# Nanobody changes at the surface of an Actinoplanes DNA ligase

The target was an ATP-dependent DNA ligase from Actinoplanes nipponensis, possibly a single domain of it. The site spanned a proline-rich stretch near the N-terminus, a short helical segment, and neighboring strands and loops. The binder was a nanobody of 121 residues.

Target sequence: MPMDAAPGPAFVLHDHRKPRPHFDLRLEQDGVLRSWALPRGLPTDPARNRLAIAVPDHALDHLTYTDADKFIADIGWWQEEDSNERRLLFTLHGRVAARRYALIHTDGTSWLAHLTKDQPAA

Starting nanobody: QVQLQESGGGLVQAGGSLRLSCAASGRTFSITFMGWFRQAPGKEREFVAAIWLKTGTINYADSVKGRFTISRDNAKNTVYLQMNSLKPEDTAVYYCAAYGRLSDGGGYWYWGQGTQVTVSS

Co-folded model of the target and the binder:
Amino acid sequence: MPMDAAPGPAFVLHDHRKPRPHFDLRLEQDGVLRSWALPRGLPTDPARNRLAIAVPDHALDHLTYTDADKFIADIGWWQEEDSNERRLLFTLHGRVAARRYALIHTDGTSWLAHLTKDQPAA
Amino acid sequence: QVQLQESGGGLVQAGGSLRLSCAASGRTFSITFMGWFRQAPGKEREFVAAIWLKTGTINYADSVKGRFTISRDNAKNTVYLQMNSLKPEDTAVYYCAAYGRLSDGGGYWYWGQGTQVTVSS
């Protein structure tokens, strides 16, 4: 059972089947959903980063959007831990667990998604 | 702070109907959407339906489209889930959810305690 109210902006992780299976991470910021496509999803191993591709922002009501090819894989709230022009360090508070990640800009629309070694207690 | 109270759950035969209600109280003017999630035994909670109060946007999980209808009564800060053509796989605890924004710029998720829906074959 989820806990009561959590103090932070919303996030959704969409499981999206088109054009090829991938995930979309969307973070509410400044009234829109800042978004990245994740061809292999979020990383599960701190030693293995994964590609994230910045895509255009989405309207906030896309947070709960679903269709035959797009499903909600996780949803909840997120917390910015630190940021600069190149890097966003943040924690996703999803349905089951909190996980801390970094998104690191490399070039153009390409970013790396990194699971940090230090993770919040359950 | 927002409090959510679900009602309307129960036992129903396959093919039957139920209507769930979720009443929001407290600081309701900050709510941006209200909706429903459900959790069957041994499964993770899944999205069912949402209505976005400002835009009027309505979303449904693919598994319930055409059978479930979400609606609201703004005068009572209440949303409803009309569930028709119920199937045994709809058996779950149904949770009302709300997402709101407060004056400090933060967002808040609120959850009800859940109401059991059991669909017998």
């Amino acid at each position: 059972m989820p806990m009561d109210a959590a103090p932070g902006p919303a996030f959704v992780l969409h499981d999206h089947r088109k054009p090829r299976p991938h995930f979309d991470l969307r973070l509410e910021q400044d009234g829109v959903l800042r978004s990245w496509a994740l061809p292999r999803g979020l990383p599960t191993d701190p030693a293995r980063n994964r590609l994230a591709i910045a895509v255009p922002d989405h309207a906030l009501d896309h947070l709960t959007y679903t269709d035959a090819d797009k499903f909600i894989a996780d949803i909840g709230w997120w917390q910015e831990e630190d940021s600069n022009e190149r890097r966003l360090l943040f924690t996703l508070h999803g349905r089951v667990a909190a996980r801390r990640y970094a998104l690191i800009h490399t070039d153009g629309t390409s970013w790396l998604a990194h699971l940090t070694k230090d993770q919040p207690a359950a | 702070q927002v409090q959510l109270q679900e009602s309307g759950g129960g036992l129903v035969q396959a093919g039957g109907s139920l209507r769930l209600s979720c009443a929001a109280s407290g600081r309701t003017f900050s709510i941006t959407f209200m909706g429903w999630f459900r959790q069957a035994p041994g499964k993770e909670r899944e999205f069912v339906a949402a209505i976005w109060l400002k835009t009027g946007t309505i979303n449904y999980a693919d598994s319930v489209k055409g059978r479930f209808t979400i609606s609201r009564d703004n005068a009572k800060n209440t949303v409803y889930l009309q569930m028709n053509s119920l199937k045994p796989e709809d058996t779950a605890v149904y949770y009302c959810a709300a997402y709101g924004r407060l004056s400090d710029g933060g967002g808040y998720w609120y959850w009800g305690q859940g109401t059991q829906v059991t669909v017998s074959s």

All structures were modeled, so every effect on binding described here is a prediction, not a measurement. Residues are numbered sequentially along each chain, not by an antibody scheme. Each round was built on and compared with the reference, the best design up to that point. Changes always refer to the nanobody.

## Where CDR2 and CDR3 meet the target

Round 1 combined N59R in CDR2 with Y108K in CDR3, and ranked far worse than the starting design. Binder N59 had hydrogen-bonded to target T64 and lain against Y65, while binder Y108 had covered target A5, A6 and P7. The variant could not be placed reliably on the target. Long, charged side chains may have suited these uncharged patches poorly, but the two effects could not be separated.

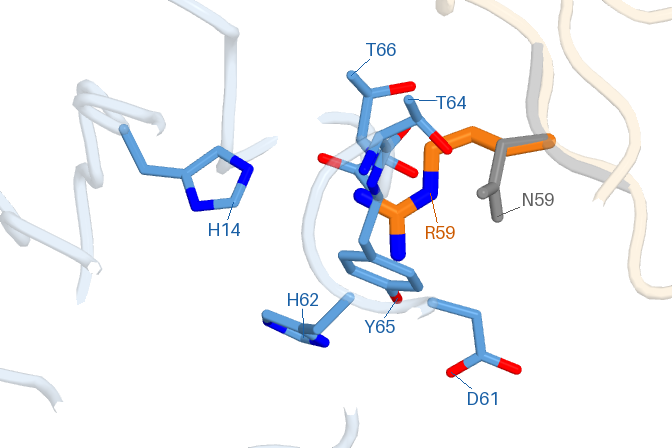
N59R near target D61, T64, Y65 and T66, overlaid on the reference pose, with the old side chain gray, the new one orange and target residues blue. Here and below, any dashes link polar atoms that lie close in one sampled model; the text follows the consensus of the predictions, so the two can differ.

Round 2 introduced G107D and Y108R, and predicted binding was greatly reduced. Binder G107 had made a main-chain hydrogen bond with target G8, next to the contact between binder Y108 and target P7. No dependable binding mode emerged. An aspartate beside the target's backbone carbonyls could have been unfavorable, as could the loss of the ring.

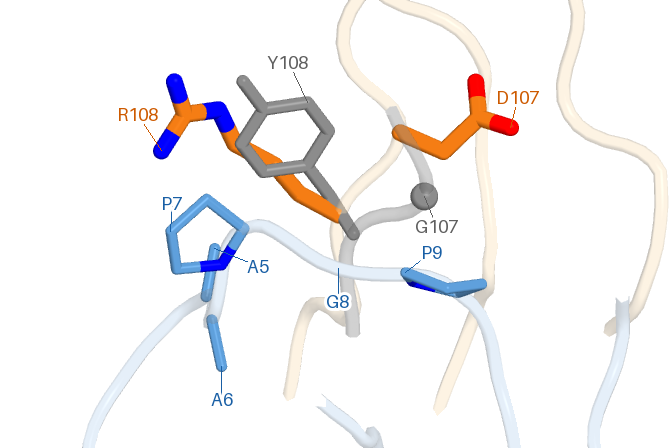
G107D and Y108R along target A5 to P9, overlaid on the reference pose.

In round 3, T55V and R101M came out far behind in the prediction. Binder T55, in CDR2, had hydrogen-bonded to target D61, and binder R101, in CDR3, had formed a salt bridge with target E28. Neither valine nor methionine can offer such a polar partner to a carboxylate, which may explain why the pose became uncertain.

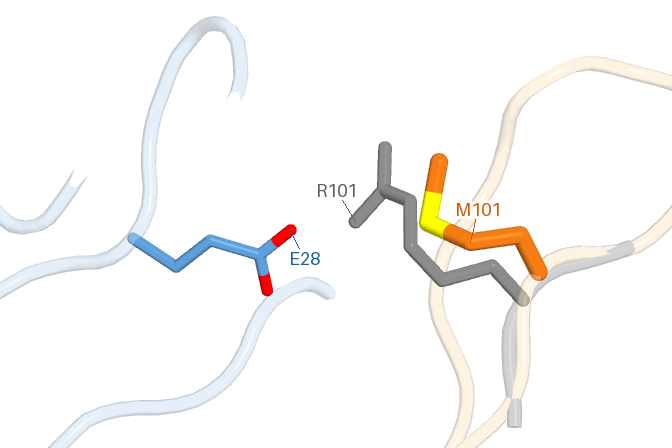
R101M near target E28.

Round 4 paired N59V with Y99I and ranked far worse. Binder Y99, in CDR3, had rested on target A10 and E28, hydrogen-bonding to E28 and to the backbone of A10. Isoleucine lacks both its ring and its hydroxyl, and valine lacks the amide with which binder N59 had engaged target T64. The model found no convincing arrangement of the complex.

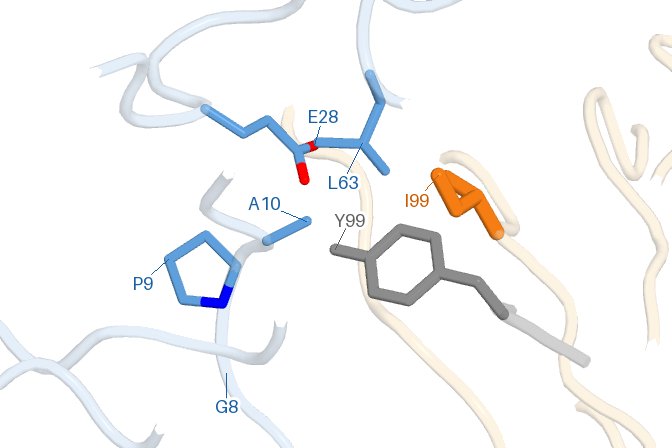
Y99I among target G8, P9, A10, E28 and L63.

## Aromatic contacts and the surroundings of target E28

The changes in round 5, W52F and Y99F, were expected to hurt binding considerably. In CDR2, F52 still lay against target L60 and D61 but lost the tryptophan's contact with L63 and its hydrogen bond to T64. Binder N59 gained a bond to the backbone of target D61. Binder F99 sat on target P9 and A10 but, having no hydroxyl, no longer hydrogen-bonded to A10 or E28. Both rings thus stayed at the interface while losing their polar links.

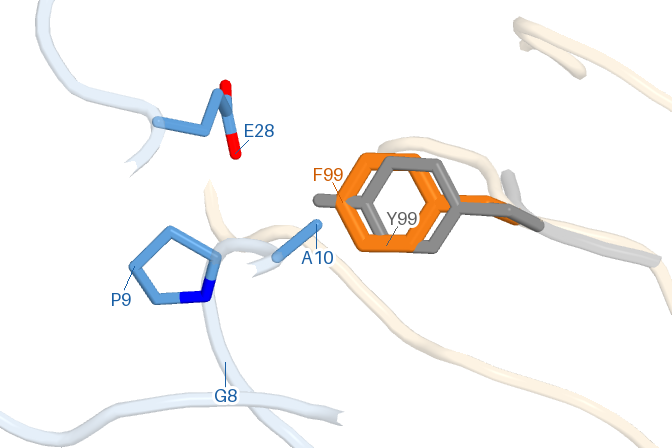
Y99F beside target G8, P9, A10 and E28.

With R101I and Y110S, both in CDR3, round 6 fell far behind in the prediction. Isoleucine could not reproduce the salt bridge from binder R101 to target E28. Binder Y110 had made no consistent target contact, though it may have supported the loop. The variant's placement was too uncertain to reveal new contacts.

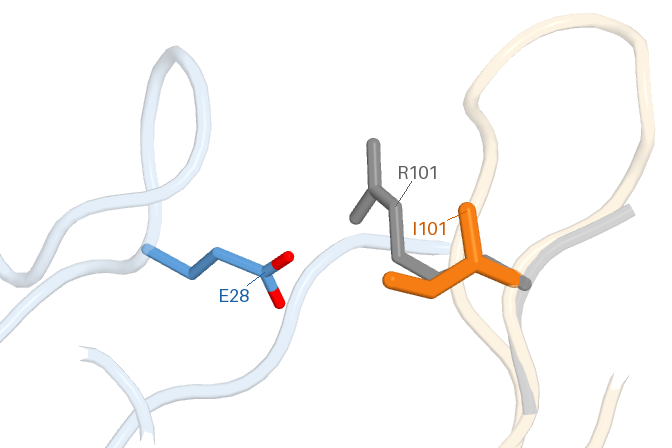
R101I near target E28, overlaid on the reference pose.

Round 7 tested T57N and Y99P, which sharply reduced predicted binding. Binder T57, in CDR2, had touched and hydrogen-bonded to target D61. Asparagine can also donate a hydrogen bond, whereas proline removed the tyrosine's means of reaching target E28 and restricted the backbone. Proline therefore seemed the likelier cause, although no trustworthy pose was available to check this.

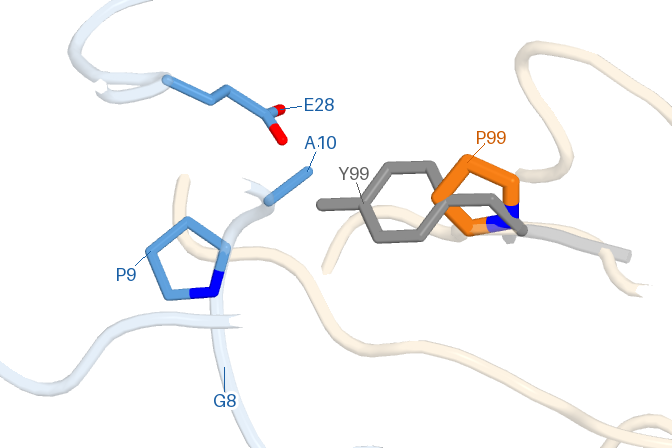
Y99P beside target G8, P9, A10 and E28.

Round 8 carried Y99L and W109S and ranked far worse. Binder W109, in CDR3, had spread across target I75, G76 and W77 and hydrogen-bonded to the backbone of G76. Serine is too small to cover that surface, and leucine cannot make the polar bonds of binder Y99. Either loss could account for the absence of a well-defined pose.

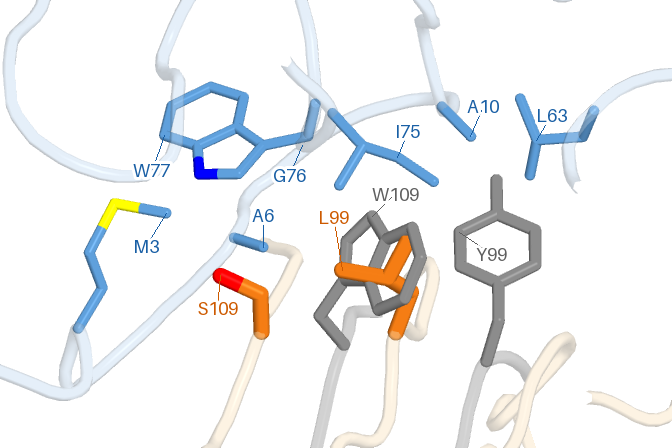
W109S and Y99L among target A10, L63, I75, G76 and W77.

## CDR3 along target G8 and P9

In round 9, T57D and G107Q came out behind in the prediction. Binder Q107 kept the main-chain bond to target G8, touched P9 and added a hydrogen bond to E28. Binder W109 also gained contact with target A6, as did binder W52 with T64. However, D57 placed a negative charge next to target D61 where threonine had offered a hydrogen bond, and binder T55 lost its own bond to D61. Repulsion there plausibly outweighed the gains.

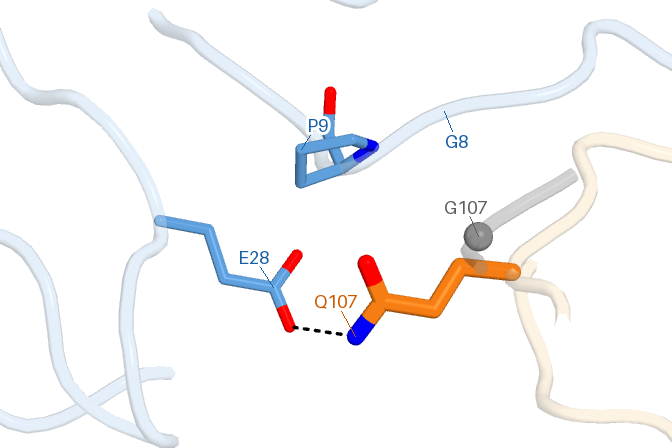
G107Q beside target G8, P9 and E28.

Round 10 made R101Y and G107L, and predicted binding was reduced. Binder L107 preserved the bond to target G8 and leaned on P9, while binder W109 left target W77 for A10 and a main-chain bond with A6. Binder Y101 made no lasting target contact, so the salt bridge to E28 was gone. That loss was a likely cost, though a penalty for replacing the glycine could not be excluded.

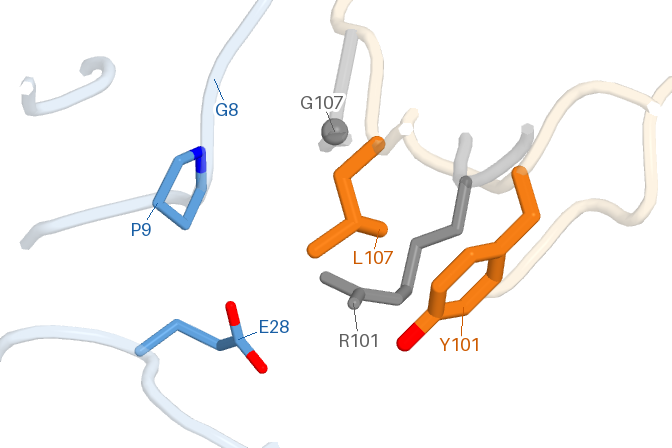
G107L and R101Y near target G8, P9 and E28.

## The helical segment and the adjoining CDR3 contacts

Round 11 combined W52F with G100A and ranked better, becoming the new reference. As in round 5, binder F52 kept target L60 and D61 while giving up L63 and T64, and binder N59 bonded to the backbone of D61. Binder Y99 gained contact with target P9, and binder R101 with D30. Binder F33 and A50 lost touch with target T64, and binder W109 with W77.

Like the glycine before it, A100 had no steady contact with the target. It may have stiffened CDR3 between Y99 and R101, but neither change was tested alone. Since W52F appeared in both rounds, the contrast pointed to Y99F as the probable liability in round 5.

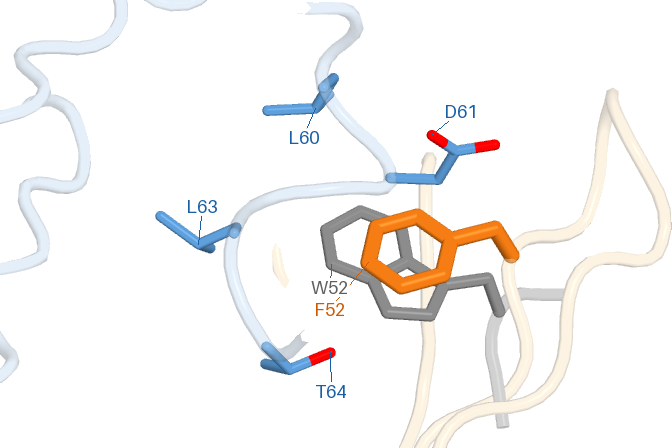
W52F against target L60, D61, L63 and T64.

In round 12, T55V and R101K ranked far worse than the new reference. Binder R101 had lain along target E28, D30 and G31 while forming its salt bridge to E28. Lysine retains the charge but lacks arginine's reach and broad hydrogen-bonding group, and valine again removed the hydroxyl that had bonded to target D61. The pose was unreliable, and keeping a positive charge had evidently not been enough for this pair.

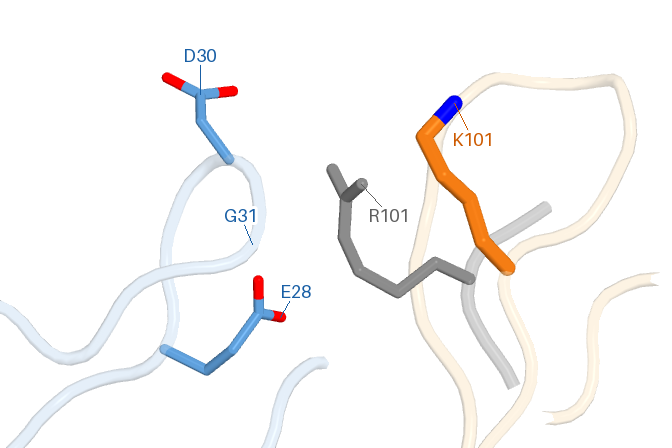
R101K near target E28, D30 and G31, overlaid on the reference pose.

Round 13 introduced Y99F and W109F, which were expected to hurt binding severely. Binder F99 stayed against target P9, A10 and E28 but lost L60 and the tyrosine's hydrogen bonds. Binder W109 had contacted target A10 and L63 and bonded to the backbones of A6 and G76, whereas F109 only rested on G76. Binder F33 and A50 regained target T64, but binder T57 and N59 lost contacts with D61, as did R101 with D30. Aromatic character alone appeared insufficient at one or both positions.

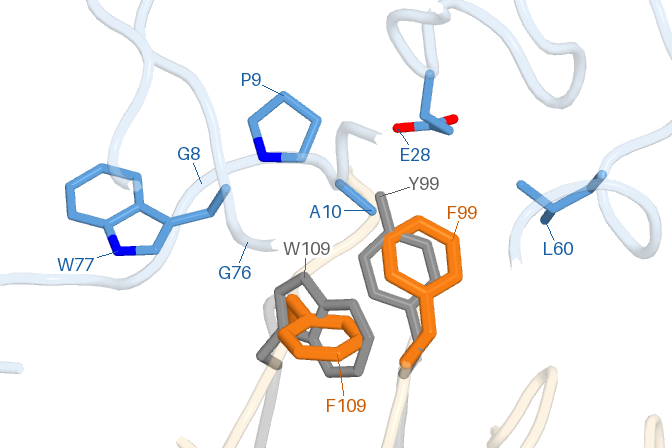
W109F and Y99F among target P9, A10, E28, L60, G76 and W77.

## The margins of the interface

Round 14 made K54E and Y108R, and predicted binding was improved, so this variant became the reference. Position 54, in CDR2, had no consistent target contact before or after. Binder R108 lay against target P7 as the tyrosine had, so the contacts did not explain the gain. A positive residue was evidently acceptable at 108 in this background, suggesting that N59R and G107D had contributed to the losses in rounds 1 and 2.

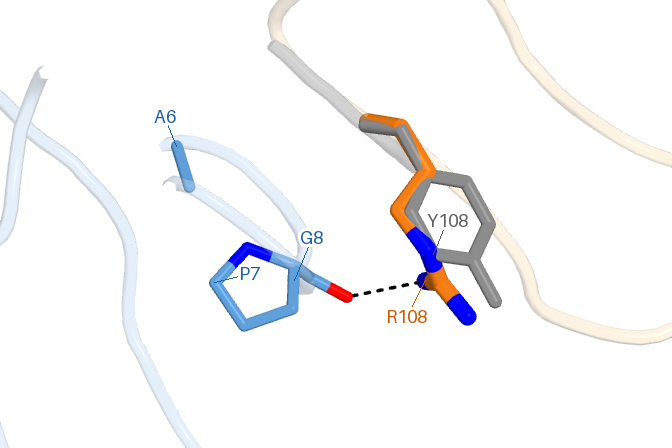
Y108R beside target A6, P7 and G8.

In round 15, the CDR1 changes F29S and T32V came out far behind in the prediction. Binder V32 touched target L60 as threonine had, and neither residue at binder position 29 engaged the target. Binder Y95 gained contact with target M3, while binder T55 lost its hydrogen bond to D61. These shifts hardly accounted for so large a drop. F29 may have supported the fold of CDR1, as a phenylalanine there often does.

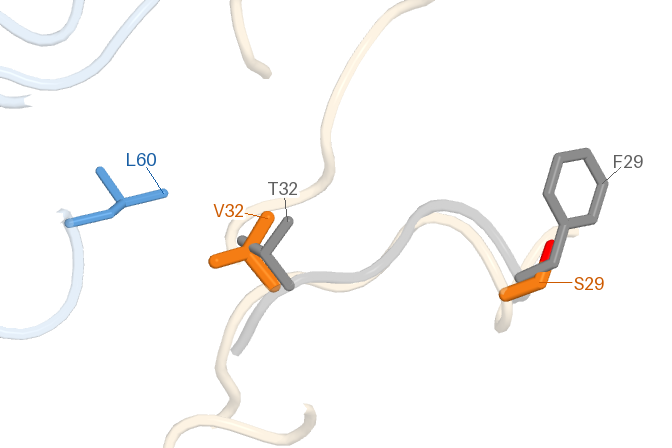
T32V and F29S, shown with target L60.

## What this target wants from a binder

The best design was that of round 14, carrying W52F, K54E, G100A and Y108R. It ranked far better than the start, and its interface was predicted with confidence.

Final nanobody: QVQLQESGGGLVQAGGSLRLSCAASGRTFSITFMGWFRQAPGKEREFVAAIFLETGTINYADSVKGRFTISRDNAKNTVYLQMNSLKPEDTAVYYCAAYARLSDGGGRWYWGQGTQVTVSS

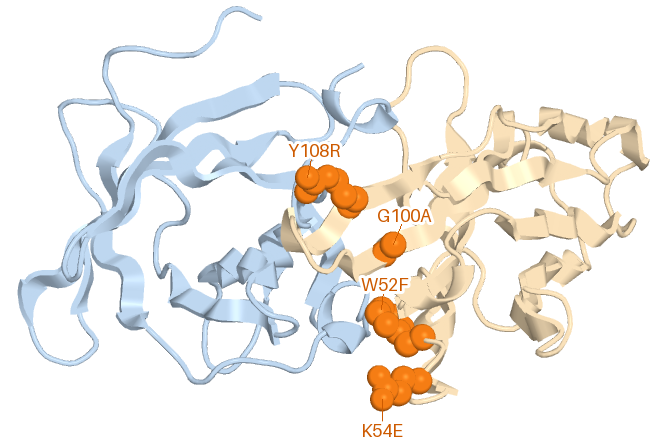
The final complex, with the target pale blue, the binder pale orange and the side chains that differ from the start as orange spheres.

The predictions favored polar partners for the target's acidic residues: binder Y99 and R101 at E28, and binder T55 and T57 at D61. They also favored an amide at binder 59 for target T64, and tryptophan at 109 to combine hydrophobic cover with a bond to the backbone of G76. Phenylalanine sufficed at binder 52 against target L60 and D61, and arginine at 108 against P7. Binder A100 and E54 accompanied gains without steady contacts of their own.

The framework was never varied but supplied further contacts. Binder F37 and F47 covered target I75 and I72, and binder E44 and R45 formed salt bridges with target R95 and D4.

Because changes always came in pairs, single-position preferences remained inferences. On that basis, the predictions argued against placing an acid beside target D61 at binder 57, stripping the polar groups from binder 55, 59, 99 or 109, replacing R101, or changing F29 and T32 together.